The target is an ATPase from Rhodobacterales, possibly a single domain of it.

Target sequence: MDNVVFIGSPRDAEAFRSAGIPSYAPPLGLLAERVLAERRRCNVLAMTESTFAALPAQLARELREGGWAQVTILPDLDGEIDQGRIREILQMSLTQTASGQV

Starting minibinder sequence: SLYEEMKRLVEDFKKSREKLKEGESVTKTMRFTRNGKSYTLTLTAKREDGFYTLNVVVESDDDDDDDDDDFVRKLKNLAMQLILKMKFGNQ

Every structure and outcome here is a computational prediction, and none has been measured in an assay.

We begin with L54F, which is expected to reduce affinity. In the starting design, our first reference, binder Leu54 sits on the third strand, resting against target Thr72 and Leu74 and sharing a backbone hydrogen bond with Ile73. With phenylalanine, the binder cannot be placed reliably, perhaps because the ring is too bulky for these paired strands.

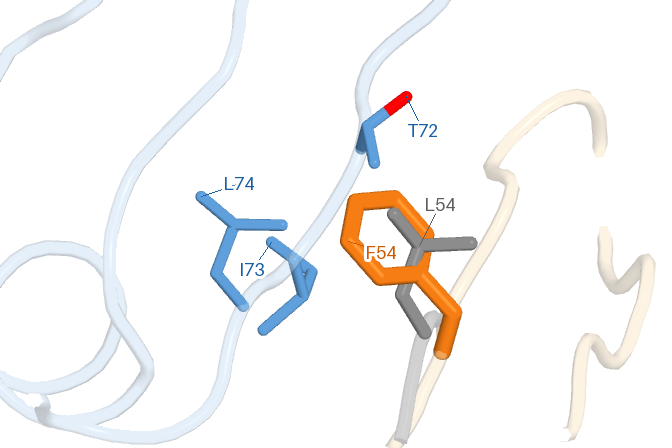
L54F, overlaid on the reference pose, with the old side chain gray, the new one orange, and target Thr72, Ile73 and Leu74 blue. Dashes in these pictures mark polar contacts in a single prediction; a bond that most other predictions lack is treated as absent in the text.

Next, M80V leaves predicted affinity about the same. From the second helix, binder Met80 reaches target Phe16, Leu74, Pro75 and Leu77, while the shorter valine keeps only Phe16 and Leu74. The binder shifts, its Leu84 gaining target Leu74 and its Leu54 losing target Thr72. Those changes may balance out, and we keep methionine.

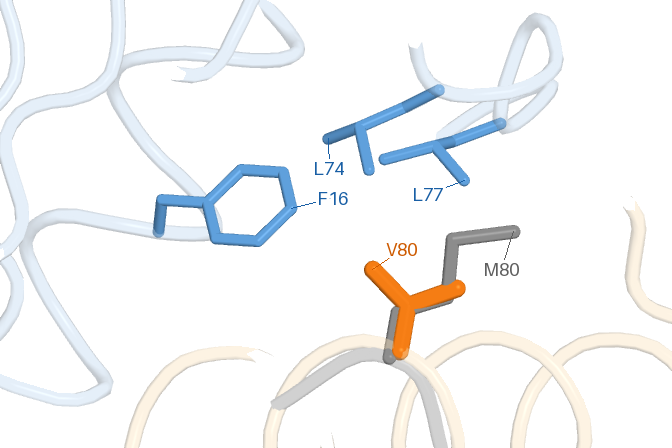
M80V in the new pose, with target Phe16, Leu74 and Leu77.

Together, S25H and R47L are expected to reduce affinity. Neither original residue, on the binder's first and second strands, has a steady target contact, yet the variant finds no dependable placement. The contacts do not explain this.

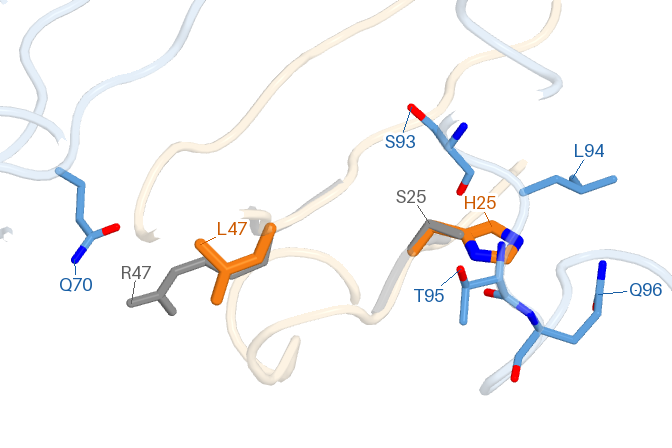
S25H and R47L on the reference pose, with target Gln70 and Ser93 through Gln96.

For F51M with L54W, we expect reduced affinity. Binder Phe51, on the third strand, lies against target Phe52, Leu63, Arg64 and Val71, but the variant's position is too uncertain to read new contacts. Tryptophan may crowd binder position 54, as we suspected for phenylalanine, although this step cannot separate the mutations.

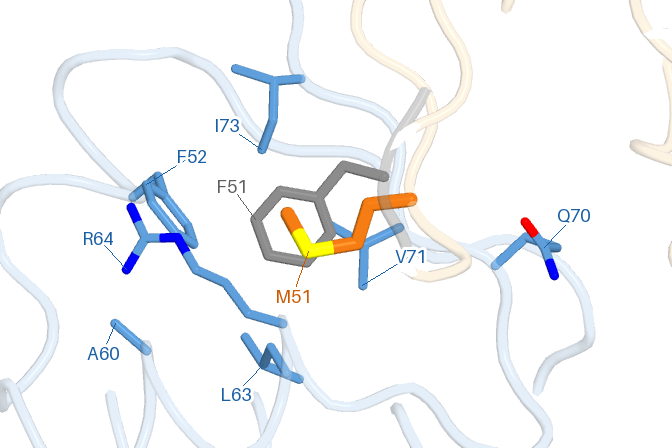
F51M on the reference pose, with target Phe52, Leu63, Arg64 and Val71.

Now take K74A, which is expected to enhance affinity greatly. Binder Lys74, on the second helix, has no steady partner, whereas alanine settles against target Arg85 and Ile86. The pose shifts, bringing binder Leu2 onto target Ile89 and Met92, though also putting binder Arg34 near the like-charged target Arg85. Removing a long, positive side chain beside that arginine plausibly lets the helix sit closer. This becomes the reference.

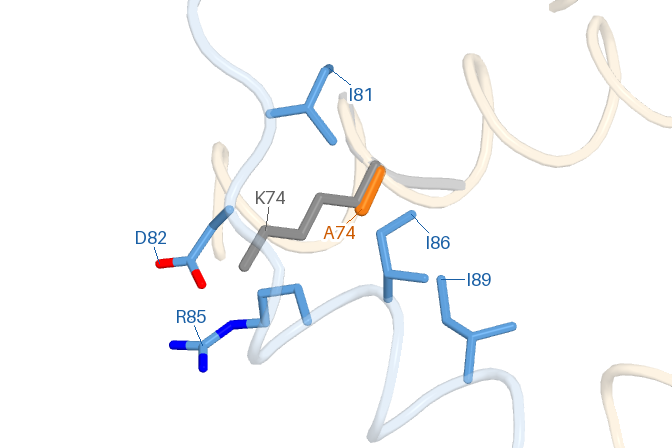
K74A in the new pose, with target Arg85, Ile86 and Ile89.

Combining D70Y and K85V is expected to reduce affinity. On the second helix, binder Asp70 sits near the like-charged target Asp82, and tyrosine leans on target Arg85 instead. In a binder loop, Val85 still touches target Ile21 but lacks lysine's hydrogen bond to the Ala19 backbone. Binder Asp68 also loses its salt bridge with target Arg85, and binder Arg73 its bond to the target Glu80 backbone. These polar losses may outweigh any relief from repulsion.

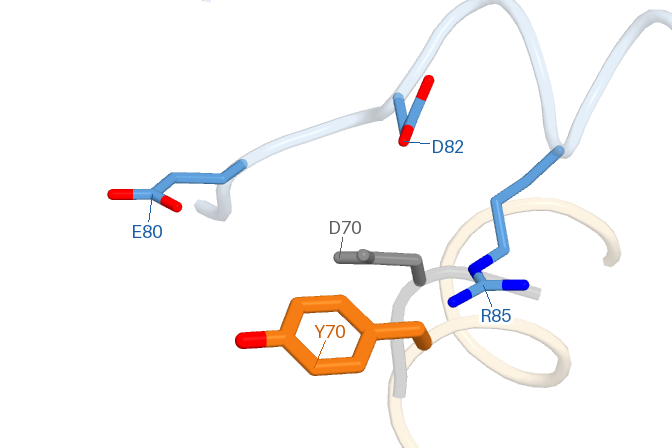
D70Y with target Glu80, Asp82 and Arg85.

With G50N and N77V, the expectation is enhanced affinity. Binder Gly50, in a loop, has no lasting contact. Asparagine hydrogen-bonds to the backbone of target Leu63 and Ala69, touches Arg64 and Gly66, and pairs backbone to backbone with Val71. On the second helix, binder Asn77 meets only target Ile81, while valine adds the hydrophobic Leu77 and Ile86. Binder Gln81 also gains a bond to the target Ala15 backbone. Either mutation could be responsible, and both enter the reference.

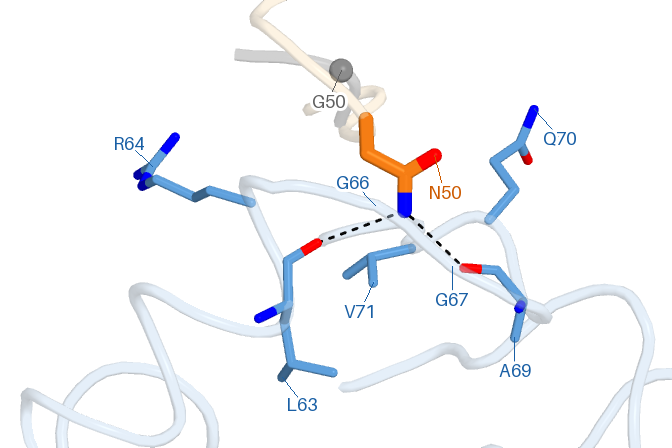
G50N with target Leu63, Arg64, Gly66, Ala69 and Val71.

The next step, N50G with Q81E, is expected to reduce affinity sharply. Glycine gives up the loop's hydrogen bonds and merely grazes target Gln70. On the second helix, binder Glu81 keeps target Ala19 and adds Ile21, but loses Phe16 and the bond to Ala15. Unlike glutamine, a charged glutamate cannot donate to a backbone carbonyl, so missing donors at both sites may explain the drop.

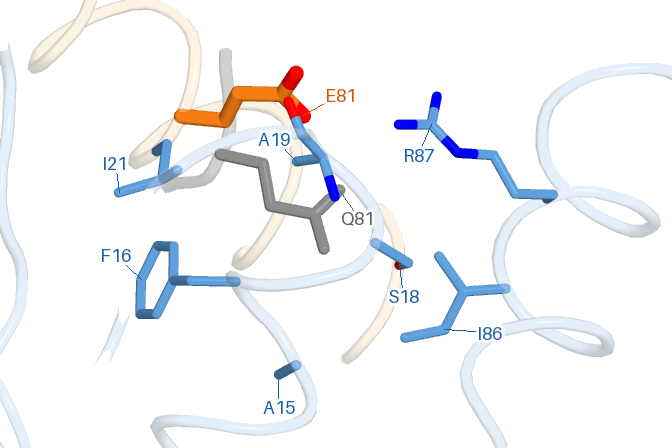
Q81E with target Ala15, Phe16, Ala19 and Ile21.

Greatly reduced affinity is also expected from N50L with F51D. Binder Leu50 touches target Arg64 without any of asparagine's hydrogen bonds, and binder Asp51 only skims target Gln70 and Val71. The chemistry seems reversed, with a greasy group where polar bonds were and a charge facing a largely hydrophobic patch.

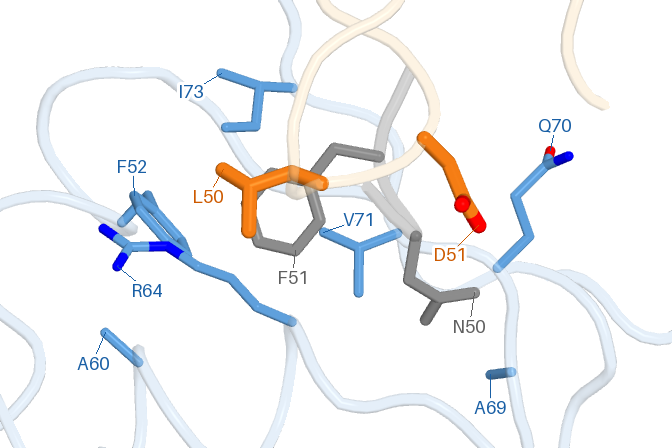
N50L and F51D with target Phe52, Arg64, Gln70 and Val71.

Q81N paired with L84F is expected to reduce affinity by a large margin. The shorter binder Asn81 bonds to the backbone of target Ala19 instead of Ala15, and leaves Phe16. Along the same helix, binder Phe84 keeps leucine's partners, target Val4, Phe16, Ile21 and Ala46, and adds Val44, Thr72 and Leu74. Yet binder Ala74 loses target Arg85, and binder Val77 loses target Ile81. Wider contact at one spot may come at the cost of fit elsewhere.

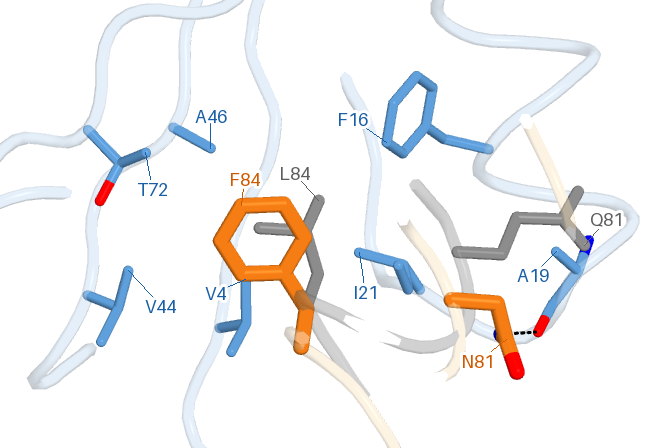
L84F and Q81N with target Val4, Phe16, Ala19, Ile21 and Ala46.

Turning to F32I and R73W, we expect reduced affinity. On the binder's first strand, Ile32 loses phenylalanine's contact with target Met92. On its second helix, Trp73 lies against target Ile81 and Ile86, giving up arginine's salt bridge with Asp78 and hydrogen bond to Glu80. Binder Leu2 and Tyr3 also lose target Ile89 and Leu90, respectively, so the cost may lie in hydrophobic packing.

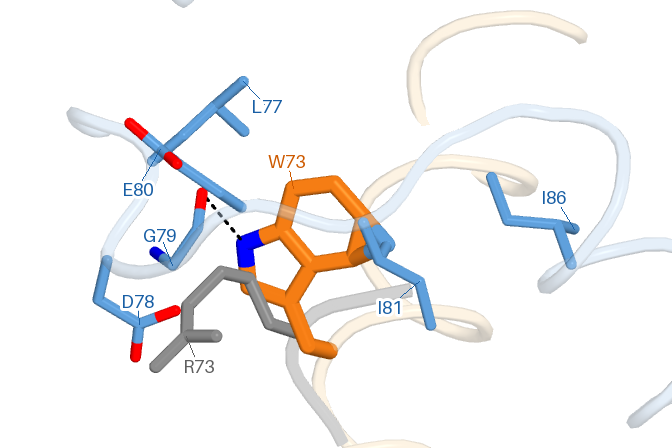
R73W with target Asp78, Glu80, Ile81 and Ile86.

Predicted affinity hardly moves with R73S and V77L. Binder Ser73 only brushes target Asp78 and Glu80, while binder Leu77 trades target Ile86 for Ala15 and Phe16. Either the salt bridge matters little or leucine compensates. The reference stays.

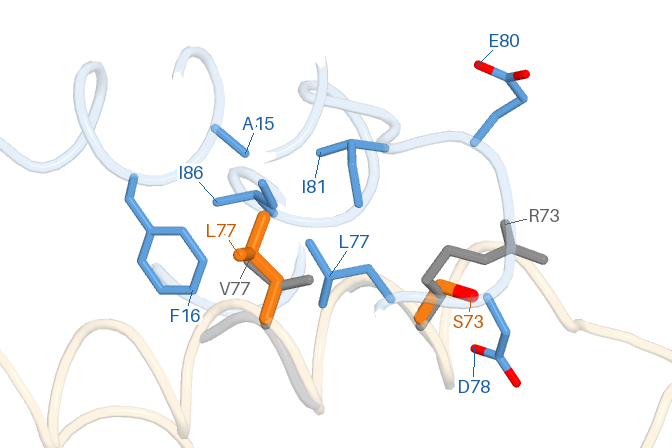
V77L and R73S with target Ala15, Phe16, Leu77, Asp78 and Ile81.

L54Q and F71L together are expected to reduce affinity. Binder Gln54 preserves the backbone bond with target Ile73 and the contact with Thr72, but loses Leu74. Binder Leu71, on the second helix, still meets target Ile89. A polar group replacing hydrophobic contact is a likely cause, though it is not isolated here.

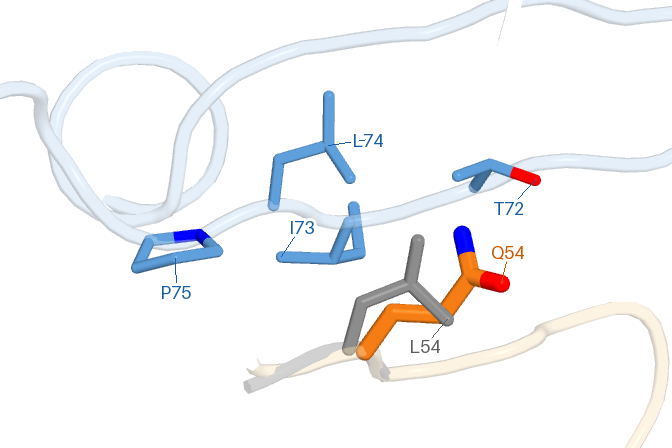
L54Q with target Thr72, Ile73 and Leu74.

For F51Q with A74K, the prediction is reduced affinity. Binder Gln51 loses target Phe52 and Leu63, and the restored binder Lys74 puts positive charge beside target Arg85. The pose shifts, and binder Leu2 and Phe71 both leave target Ile89. Poorer packing and repulsion may each contribute.

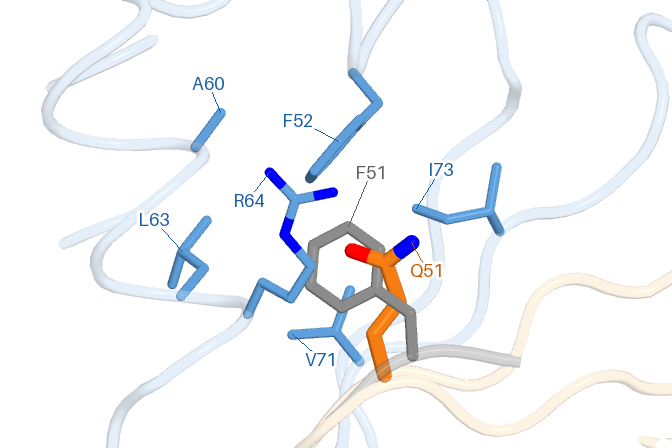
F51Q with target Phe52, Leu63, Arg64 and Val71.

Then F51I with M86E is expected to enhance affinity. Binder Ile51 loses target Leu63 but holds Phe52, Arg64, Val71 and Ile73, so this patch apparently needs no aromatic partner. Binder Glu86, in a loop, touches target Asn3, where methionine had no stable contact, and binder Arg73 gains a bond to the target Asp78 backbone. We cannot divide the credit, and both mutations join the reference.

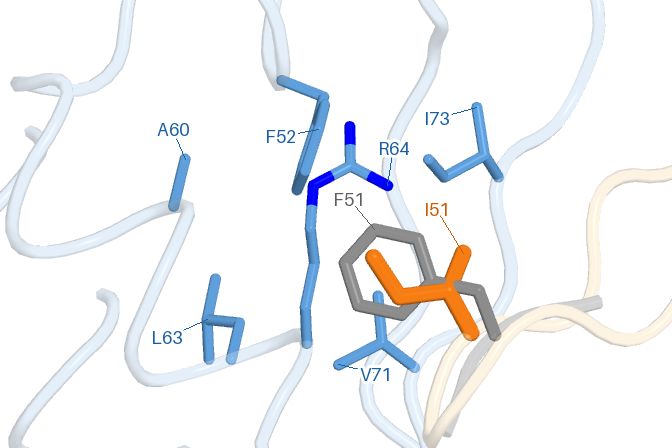
F51I with target Phe52, Arg64, Val71 and Ile73.

T33V plus R73A is expected to leave affinity essentially unchanged. Binder position 33, on the first strand, has no steady contact either way. Binder Ala73 loses the bond to target Asp78, while binder Asp70 gains contact with target Arg85. Arginine at binder position 73 again looks dispensable, but the reference stands.

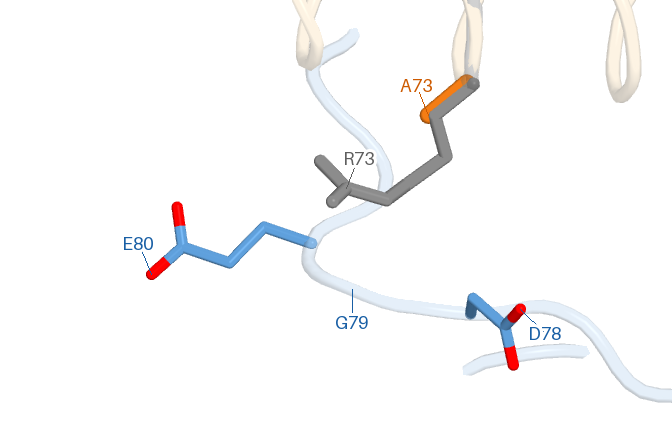
R73A with target Asp78, Gly79 and Glu80.

From K85W, we expect no real change in affinity. Binder Lys85 rests on target Ala19, and tryptophan only grazes Ala19, Gly20 and Ile21, apparently finding no pocket. Binder Arg34 gains a salt bridge with target Glu88 without evident benefit, and we keep lysine.

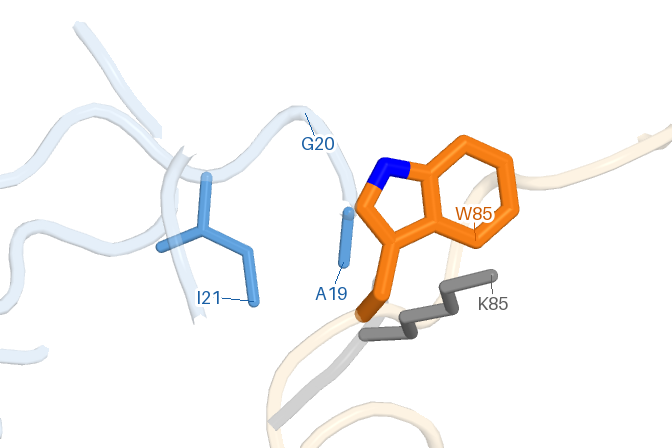
K85W with target Ala19, Gly20 and Ile21.

The best design overall therefore carries G50N, F51I, K74A, N77V and M86E, and its predicted affinity is far higher than at the start.

Final sequence: SLYEEMKRLVEDFKKSREKLKEGESVTKTMRFTRNGKSYTLTLTAKREDNIYTLNVVVESDDDDDDDDDDFVRALKVLAMQLILKEKFGNQ

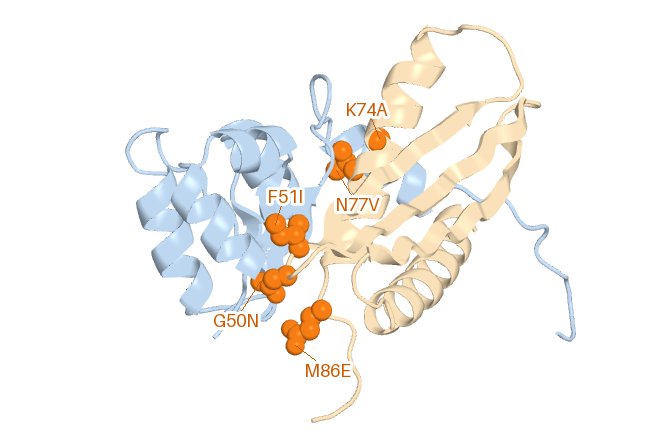
The final complex, with the target pale blue, the binder pale orange, and side chains that differ from the start as orange spheres.

So what does this target want? The predictions favor a binder strand whose Tyr52 and Leu54 pair with the target backbone at Val71 and Ile73. Around that pairing, they favor a hydrogen-bonding asparagine at binder position 50, a hydrophobic residue such as isoleucine at 51, and leucine at 54.

Along the binder's second helix, the clearest preference is for small, uncharged alanine at 74, facing target Arg85 and Ile86. Aliphatic side chains at binder positions 77, 80 and 84 cover the target's hydrophobic surface around Ile81, Leu77 and Phe16, while binder Gln81 supplies a hydrogen bond. Binder positions 73 and 85 appear more tolerant.

On the binder, the predictions argue against lysine at 74 and aromatic bulk at 54. Less certainly, because these mutations came in pairs, they also discourage polar residues at 51 or 54, phenylalanine at 84, and replacing Asn50 or Gln81.